# Building a Nanobody Interface on a Winged Helix-Turn-Helix Domain

The target is a winged helix-turn-helix domain-containing protein from Nitrincola; such domains typically bind DNA. The binder is a nanobody. Every structure and outcome here comes from computer prediction, and nothing was measured at the bench.

Target sequence: MTDTYHSTDLSLTAQRSRLLKHFVIIGHVSTIEARDELNIMHPAGRVMELRDAGFIIPMVWEWQDDHNGRPHKIGRYHYFGARACLRKRLAEVLA

Starting binder sequence: QVQLVESGGGLVQAGGSLRLSCAASGRTSSIYAMAWFRQAPGKEREFVAAVLWGDSTIYADSVKGRFTISRDNAKNTVFLQMNSLKPEDTAVYYCAATEDDYGRLGRSAMQYWGQGTQVTVSS

Modelled complex:
Amino acid sequence: MTDTYHSTDLSLTAQRSRLLKHFVIIGHVSTIEARDELNIMHPAGRVMELRDAGFIIPMVWEWQDDHNGRPHKIGRYHYFGARACLRKRLAEVLA
Amino acid sequence: QVQLVESGGGLVQAGGSLRLSCAASGRTSSIYAMAWFRQAPGKEREFVAAVLWGDSTIYADSVKGRFTISRDNAKNTVFLQMNSLKPEDTAVYYCAATEDDYGRLGRSAMQYWGQGTQVTVSS
């Protein structure tokens, strides 16, 4: 097995780091975007772990059509910041 | 109010280097982070790098290892050293700053913006 895909480290630690950096820099991500663009296998699980660590990440629903034009809801996570103790260590957490 | 003034943009050949400067003036003591963003034609303004209160740094993946952000606190000046430049780095570069200390560094969290400086990397 080769590591030919960028962002190929699939460890949970690596996935959380990619997701958190995306939240800090971009501010939001959908479940589909997290899987497709960030290579996050189970976005809800990684978000729950970040929430437990003190990151403030509410979800809102948005509508997207499937391939038949039928609407369905998907989740979009938004980053509202970190609890105070994490804010001073943010660069360390992202390193 | 905080005012930001960029300098150092220009034309450079691929593989070359350029150093951008951003001077902050006004009520700068409340600033949590200063950052560089860039906007290529037809694209949204994107994060490049930030330096936080306490001199910690954060980089976009596309520039990590090639760009270095630094700060001269005595002069309230932030620098972006850009090495190994690629044509894809061509953009207007903006200095930005925020008082927001909740750890948000995205475009929408920035409260002060410079006017931008053009960086063009030719092949």

Numbering runs sequentially along each chain, not by an antibody scheme.

The site poses a mixed chemical problem. Target helices offer a greasy surface (Val24, Ile25, Ile26, Leu90, Ala91, Leu94) interrupted by two positive charges, Lys21 and Arg87. Beside them, a loop from Tyr79 to Ala82 presents an aromatic surface and exposed backbone. A binder must cover grease, answer charge and satisfy backbone polar groups together.

In the starting model, binder Phe47 and Ile58 cover helix grease, while Asp61 forms a salt bridge with target Lys21. The third binder loop (CDR3) does most of the rest: Asp101 pairs with Arg87, Tyr102 bonds to Ala82, Arg104 lies on Tyr79 and Phe80, and Leu105 and Gly106 bond to the backbone of Val24. Each variant below changes the incumbent, the best design so far.

## Tyr59 to Gln with Arg104 to Ile

Problem: Binder Tyr59, in CDR2, hydrogen-bonds through its backbone to target Lys21. Arg104, in CDR3, lies against Tyr79 and Phe80. Is there any binding benefit from making both mutations?

Solution: None is predicted; the pair is a liability, and the incumbent stays. The model can't place either new residue reliably, so contacts don't explain the result. Isoleucine does lack arginine's charge and hydrogen-bonding ability, which may matter, but the two mutations can't be separated here.

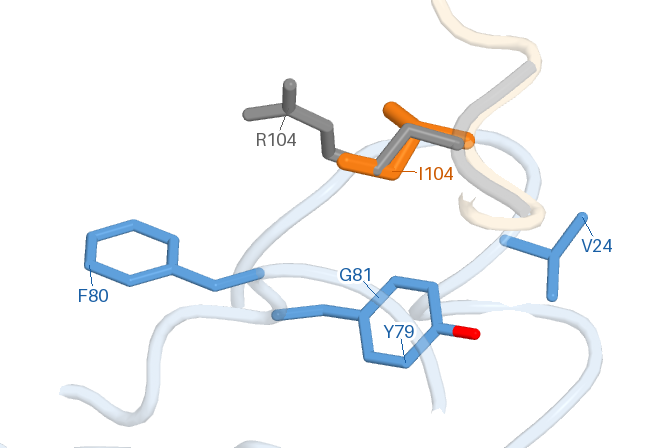
Close-up of Arg104 to Ile, with the old side chain gray, the new one orange and target residues Val24, Tyr79, Phe80 and Gly81 blue. Only one of the repeated predictions is pictured each time, with dashes for its possible hydrogen bonds; the text follows the consensus of the predictions, so the two can differ.

## Asp101 to Tyr with Tyr102 to Gly

Problem: Asp101 forms a salt bridge and a backbone hydrogen bond with target Arg87. Neighbouring Tyr102 rests on Arg87 and pairs backbone to backbone with Ala82. Comment on whether this double mutation favours or disfavours binding.

Solution: It is predicted to disfavour binding, so the incumbent is unchanged. Neither new residue has a trustworthy position. Glycine has no side chain to cover the target, a plausible contributor, though the pair hides which mutation matters.

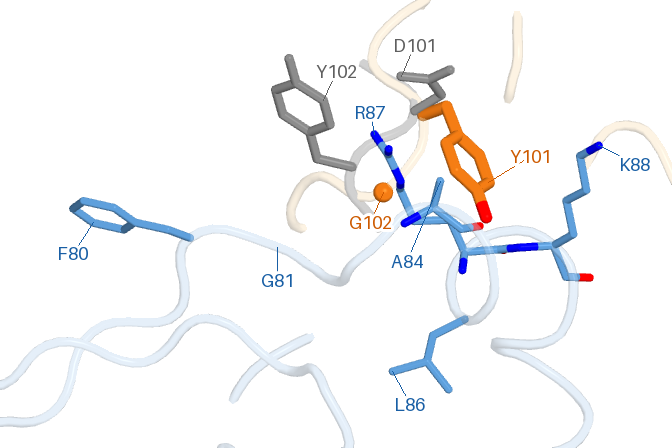
Close-up of Asp101 to Tyr and Tyr102 to Gly, laid onto the earlier design's pose near target Gly81 and Arg87.

## Gly103 to Phe with Arg104 to Gly

Problem: Gly103 makes only light contact with target Val24, Tyr79, Arg87 and Leu90. Arg104 covers Tyr79 and Phe80. What happens to binding if bulk moves from position 104 to 103?

Solution: Binding is predicted to get weaker, and the incumbent holds. The new contacts are too uncertain to read. One inference is that the variant gives up arginine's side chain while forcing a large ring into a close-fitting spot; the shares of blame remain unknown.

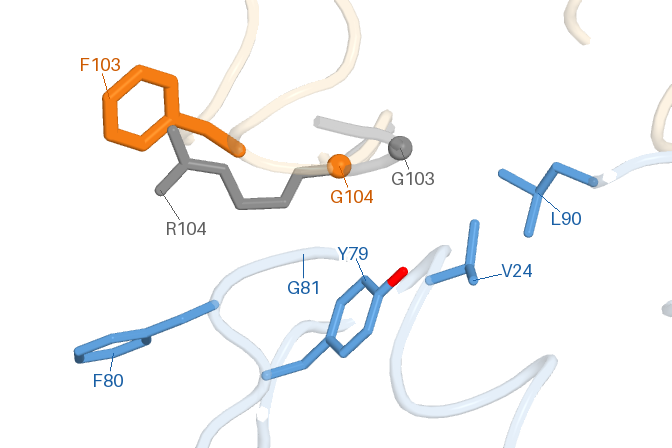
Close-up of Gly103 to Phe and Arg104 to Gly, laid onto the earlier design's pose near target Tyr79, Phe80 and Leu90.

## Tyr32 to Glu with Gly106 to Trp

Problem: Tyr32, in CDR1, just grazes target Arg87. Gly106, in CDR3, pairs backbone to backbone with Val24 but has no side chain to offer. Is there any binding benefit from this pair?

Solution: Yes, a benefit is predicted, and this variant becomes the incumbent. Glu32 forms a salt bridge with Arg87, while Trp106 covers Ile26, Gly27 and Tyr79 in place of the Val24 backbone bond. Binder Trp53 also gains contact with Arg87 and Leu90. Opposite charge and added aromatic surface both suit the site, but the model doesn't apportion credit.

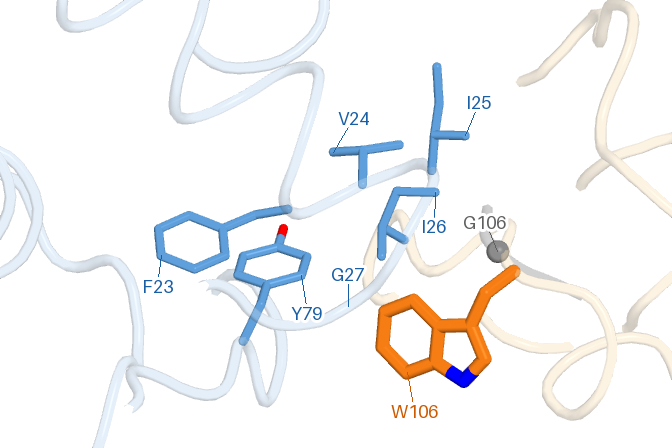
Close-up of Gly106 to Trp with target Val24, Ile26, Gly27 and Tyr79.

## Tyr102 to Gln

Problem: In the new incumbent, Tyr102 touches Gly81 and uses its backbone to bond with target Tyr79 and Ala82. Comment on whether glutamine here favours or disfavours binding.

Solution: It is predicted to favour binding, and the variant is carried forward. Gln102 keeps the Tyr79 bond and the Gly81 contact, but now reaches the backbone of Ala82 with its side chain. The likely reason is polarity: an amide suits a loop edge with exposed backbone. This mutation stands alone, so the gain belongs to it.

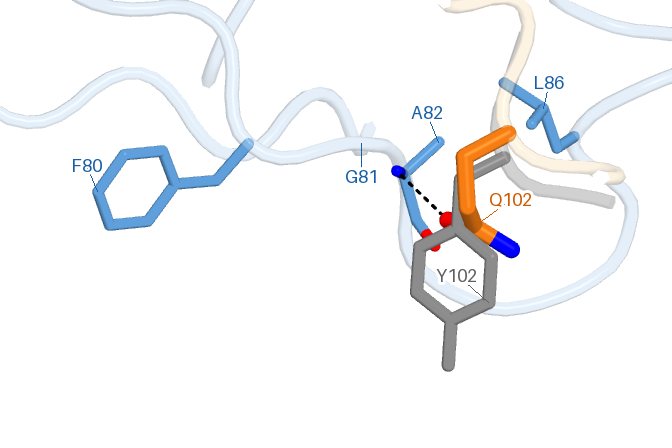
Close-up of Tyr102 to Gln with target Phe80, Gly81 and Ala82.

## Trp53 to Gln with Trp106 to Phe

Problem: Trp53, in CDR2, covers target Arg87 and Leu90. Trp106 covers Ile26, Gly27 and Tyr79. What happens to binding if both tryptophans go?

Solution: It is predicted to improve, giving a new incumbent. Gln53 makes no lasting contact, but Phe106 stays on Ile26 and Gly27 and restores the backbone pairing with Val24. Arg104 also reaches Phe80 and Gly81. Perhaps the smaller ring keeps the greasy contact with less crowding, though the gain belongs to the pair.

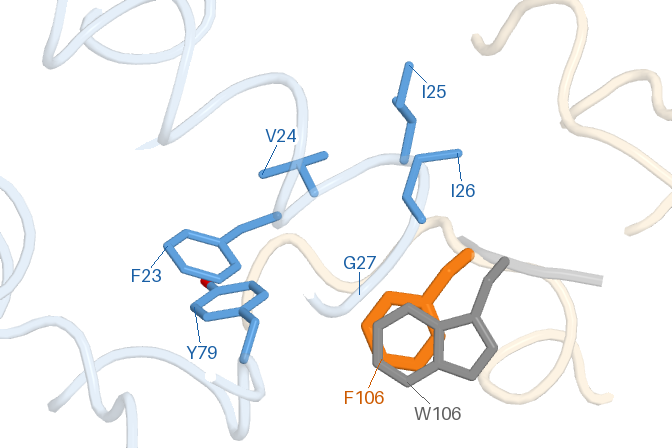
Close-up of Trp106 to Phe with target Val24, Ile26, Gly27 and Tyr79.

## Arg104 to Ile

Problem: Arg104 now lies across target Tyr79, Phe80 and Gly81, and its side chain hydrogen-bonds to the backbone of Phe80. Is there any binding benefit from replacing it with isoleucine alone?

Solution: None; it's a serious predicted liability, with binding far worse. The incumbent stays. Ile104 still touches all three residues but loses the bond to Phe80, and neighbouring Gln102 swaps its side-chain bond to Ala82 for a backbone one. Grease alone seems not to replace arginine's polar reach.

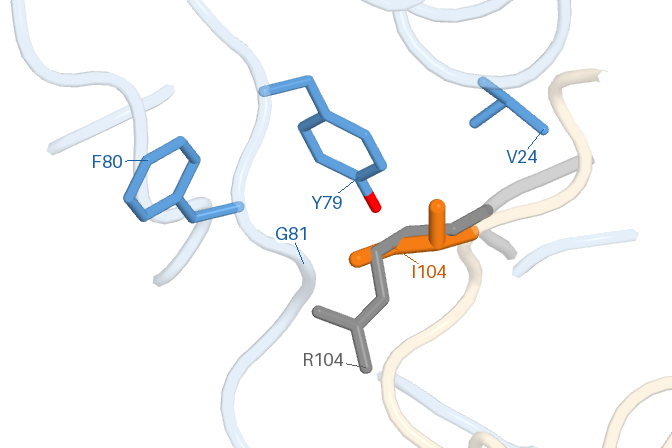
Close-up of Arg104 to Ile with target Tyr79, Phe80 and Gly81.

## Leu52 to Tyr with Gly103 to Lys

Problem: Leu52, in CDR2, has no lasting target contact. Gly103 sits lightly against Val24, Tyr79 and Leu90. Comment on whether filling both positions favours binding.

Solution: It strongly disfavours binding in the prediction, and the incumbent remains. Tyr52 only brushes Val24, Lys103 lies on Leu90, and Arg104 loses Gly81. A charged side chain is a poor partner for greasy Leu90, which may contribute, but the mutations aren't tested apart.

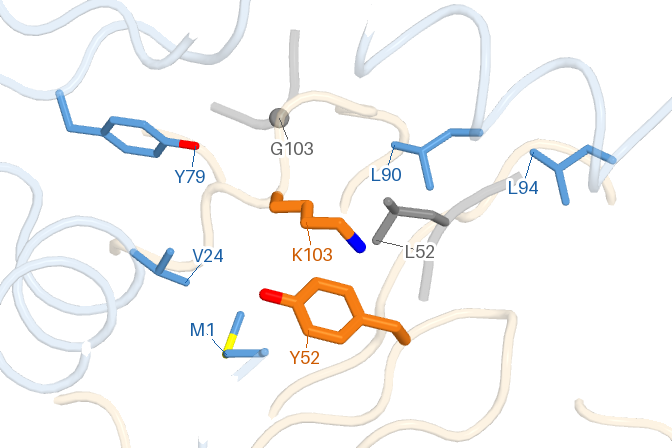
Close-up of Leu52 to Tyr and Gly103 to Lys with target Val24, Tyr79 and Leu90.

## Gly103 to Arg with Phe106 to Leu

Problem: Gly103 keeps its light contacts with Val24, Tyr79 and Leu90. Phe106 bonds to Val24 through its backbone and covers Ile26 and Gly27. What happens to binding if we go with arginine and leucine?

Solution: It is predicted to get much weaker, so the incumbent holds. The model doesn't settle on contacts for either residue. Leucine is greasy but not aromatic, and arginine brings bulk and charge beside Leu90; either could hurt.

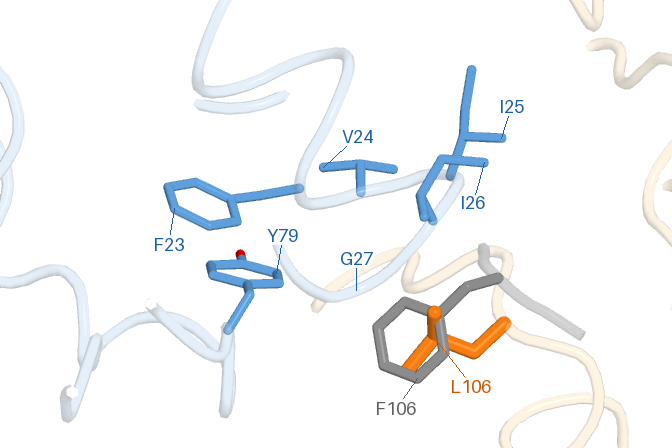
Close-up of Phe106 to Leu with target Val24, Ile26, Gly27 and Tyr79.

## Asp101 to Thr with Leu105 to Gln

Problem: Asp101 holds a salt bridge with target Arg87. Leu105 covers Val24 and pairs with its backbone. Is there any binding benefit from these two polar replacements?

Solution: None; the model predicts a large loss, and the incumbent stays. No dependable new contacts emerge. A likely factor is that polar glutamine is a poor match for greasy Val24, although the threonine mutation could share the blame.

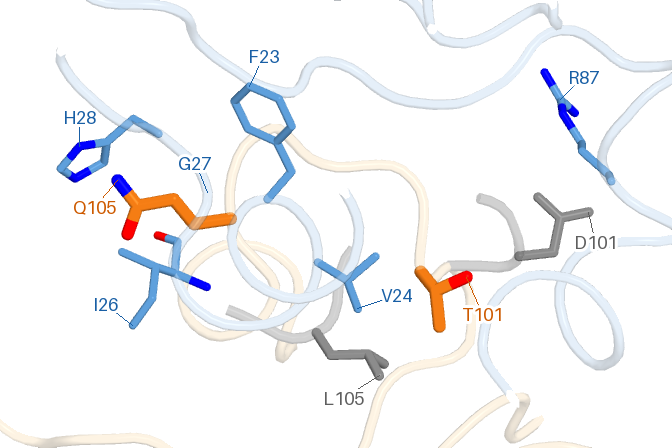
Close-up of Asp101 to Thr and Leu105 to Gln, laid onto the earlier design's pose near target Val24 and Arg87.

## Asp101 to Ser with Gln102 to Tyr

Problem: Asp101 pairs with Arg87. Gln102 touches Gly81 and Arg87, bonds through its side chain to Arg87 and the Ala82 backbone, and bonds through its own backbone to Tyr79. Does this pair favour or disfavour binding?

Solution: It is predicted to disfavour binding, and the incumbent is kept. Ser101 has only a backbone bond to Arg87. Tyr102 keeps Gly81 and a backbone pairing with Ala82, but not glutamine's side-chain bonds. That lost polarity is a reasonable explanation, though serine may add to the harm.

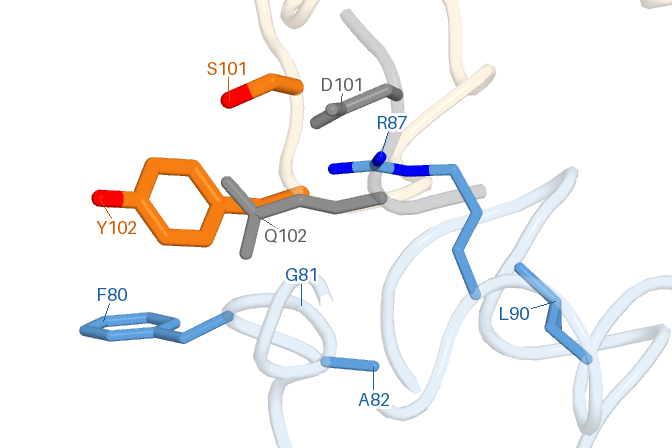
Close-up of Asp101 to Ser and Gln102 to Tyr with target Gly81, Ala82 and Arg87.

## Ile58 to Thr with Arg104 to Val

Problem: Ile58, in CDR2, covers target Ile25 and Leu94. Arg104 lies on Tyr79, Phe80 and Gly81 and bonds to the Phe80 backbone. What happens to binding if both side chains shrink?

Solution: Binding is predicted to become far weaker, leaving the incumbent in place. Thr58 keeps Leu94 but loses Ile25; Val104 keeps only Tyr79. Less greasy cover at one position and less reach at the other both fit the result.

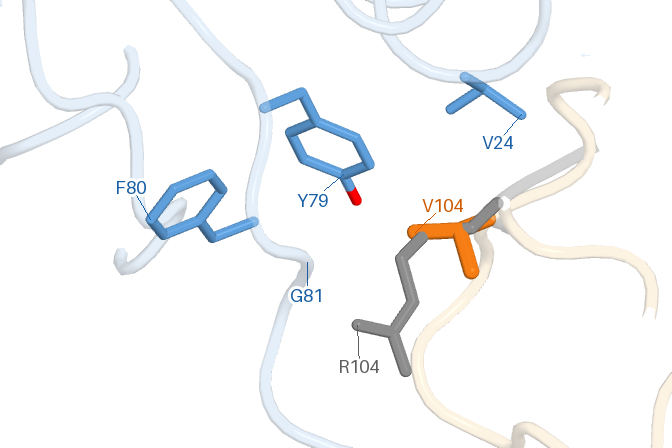
Close-up of Arg104 to Val with target Tyr79, Phe80 and Gly81.

## Phe106 to Ala

Problem: Phe106 covers Ile26 and Gly27 and pairs with the Val24 backbone. Is there any binding benefit from trimming it to alanine?

Solution: None; this single mutation is a large predicted liability, and the incumbent stays. Ala106 retains the Val24 pairing and touches Ile26, but loses Gly27. Gln102 also loses its side-chain bond to Ala82. The backbone bond evidently isn't enough, and the missing ring is the likely reason.

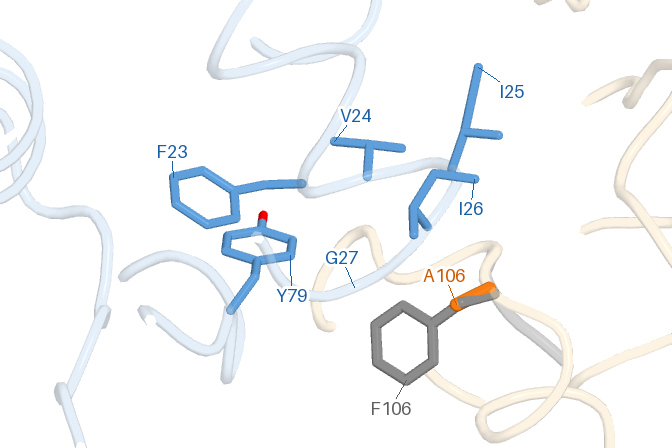
Close-up of Phe106 to Ala with target Val24, Ile26 and Gly27.

## Asp101 to Phe with Arg104 to Asp

Problem: Asp101 makes a salt bridge with Arg87, and Arg104 covers the Tyr79 to Gly81 stretch while bonding to Phe80's backbone. Comment on whether this exchange favours binding.

Solution: It strongly disfavours binding, by prediction, so the incumbent is retained. Neither replacement is placed with confidence. Aspartate is shorter than arginine and opposite in charge, so it probably can't do the same job, but phenylalanine's part is unresolved.

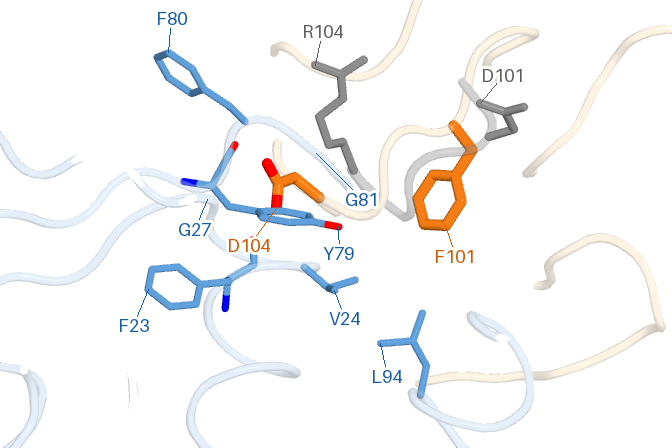
Close-up of Asp101 to Phe and Arg104 to Asp, laid onto the earlier design's pose near target Tyr79, Phe80 and Gly81.

## Gly103 to Asn with Arg104 to Gly

Problem: Gly103 lightly meets Val24, Tyr79 and Leu90. Arg104 supplies broad contact with Tyr79, Phe80 and Gly81, plus the Phe80 backbone bond. What happens to binding if this pair changes?

Solution: It is expected to weaken greatly, and the incumbent stands. The new contacts can't be read reliably. Removing arginine's whole side chain is a probable cause, with asparagine's effect unknown.

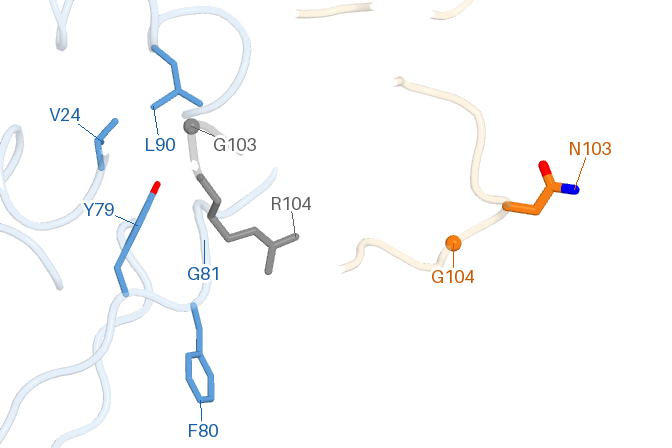
Close-up of Gly103 to Asn and Arg104 to Gly, laid onto the earlier design's pose near target Tyr79, Phe80 and Gly81.

## Tyr59 to Thr with Asp101 to Tyr

Problem: Tyr59 bonds through its backbone to Lys21, and Asp101 forms the salt bridge with Arg87. Is there any binding benefit from changing both?

Solution: Yes, a benefit is predicted, and this variant becomes the incumbent. Thr59 keeps the Lys21 bond, while Tyr101 only skims Arg87 and Leu90. Elsewhere, Ile58 gains Ala91, and Lys64 bonds to the backbone of Ala95. Gln102 trades its side-chain bond to Ala82 for a backbone pairing and loses its Tyr79 and Gly81 contacts. These mixed changes don't clearly explain the gain.

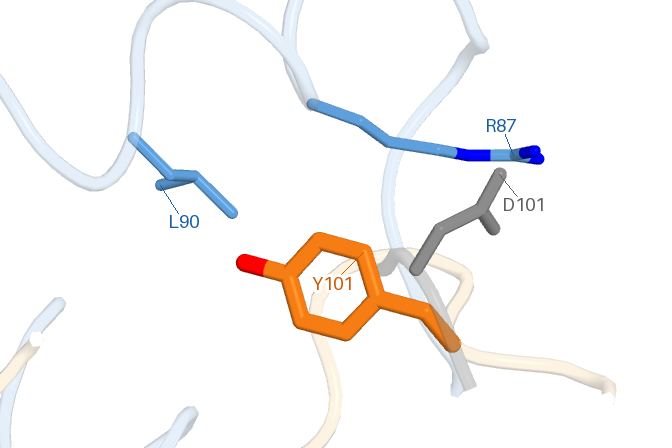
Close-up of Asp101 to Tyr with target Arg87 and Leu90.

## Tyr101 to Ser with Phe106 to Pro

Problem: Tyr101 skims Arg87 and Leu90. Phe106 covers Ile26 and Gly27 and pairs with Val24. Do serine and proline here favour or disfavour binding?

Solution: They strongly disfavour it in the prediction, and the incumbent remains. Neither new residue is confidently positioned. Proline lacks phenylalanine's aromatic ring, a likely cost, but serine's contribution can't be separated.

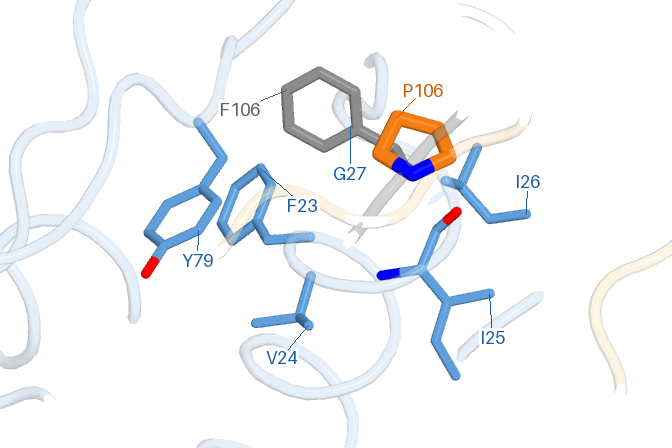
Close-up of Phe106 to Pro with target Val24, Ile26, Gly27 and Tyr79.

## Tyr101 to Lys with Gln102 to Asn

Problem: Tyr101 still skims Arg87 and Leu90, while Gln102 covers Arg87 and pairs with Ala82's backbone. What happens to binding if we go with lysine and asparagine?

Solution: Binding is predicted to get weaker, so the incumbent stays. Asn102 actually gains polar bonds to Tyr79, Ala82 and Arg87, but Ile58 loses Ala91 and Lys64 loses Ala95. Lysine also places positive charge near Arg87, which may be unfavourable.

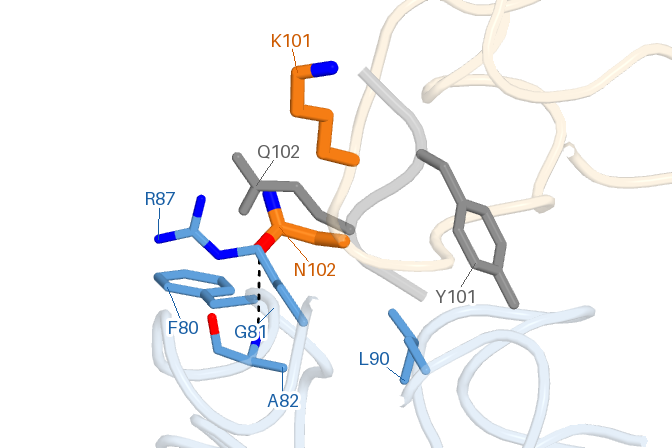
Close-up of Tyr101 to Lys and Gln102 to Asn, with the old binder laid onto the new pose near target Gly81, Ala82 and Arg87.

## The design that stands

The overall best is the incumbent carrying Tyr32 to Glu, Trp53 to Gln, Tyr59 to Thr, Asp101 to Tyr, Tyr102 to Gln and Gly106 to Phe. It is predicted to bind far better than the start, with a confidently modelled interface. Whether it really binds is unknown.

Final binder sequence: QVQLVESGGGLVQAGGSLRLSCAASGRTSSIEAMAWFRQAPGKEREFVAAVLQGDSTITADSVKGRFTISRDNAKNTVFLQMNSLKPEDTAVYYCAATEDYQGRLFRSAMQYWGQGTQVTVSS

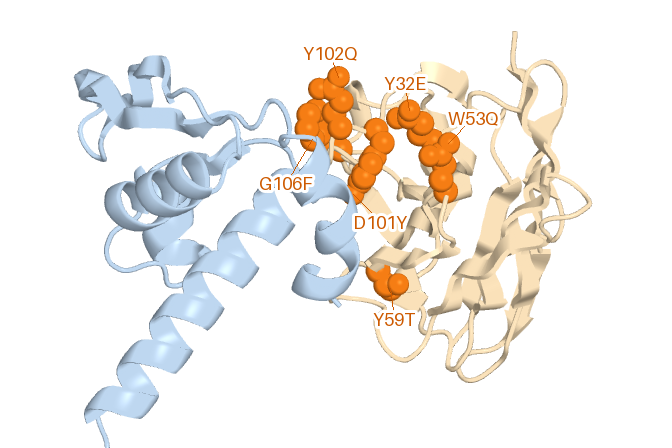
The whole final complex, with the target pale blue, the binder pale orange and side chains that differ from the start shown as orange spheres.

## What this target wants from a binder

The predictions favor an aromatic side chain at binder position 106, set against target Ile26 and Gly27. Alanine alone costs a great deal there; leucine and proline also fail, but in pairs. Phenylalanine has the advantage of keeping the Val24 backbone pairing.

Position 104 favors arginine, which combines broad contact with Tyr79, Phe80 and Gly81 with polar reach. Isoleucine alone is much worse, and valine, glycine and aspartate fail in company. Position 102 favors glutamine beside Ala82 and Arg87, as its solo gain over tyrosine shows; glycine and asparagine fare worse only in pairs.

Leu105 offers grease to Val24, and Ile58 does the same for the helix surface; polar swaps at both accompany large losses, though never alone. Gly103 is best left small, since every larger residue tried there comes with a loss, always alongside another mutation.

Charge needs more caution. Asp61 answers Lys21 throughout and is never varied. Near Arg87, the Asp101 salt bridge looks useful but isn't essential: tyrosine there belongs to one losing pair and one winning pair. Glu32's salt bridge arrives with a gain, yet isn't among the final model's contacts. The safest advice is to avoid trimming positions 104 and 106, and to test paired mutations singly before trusting either one.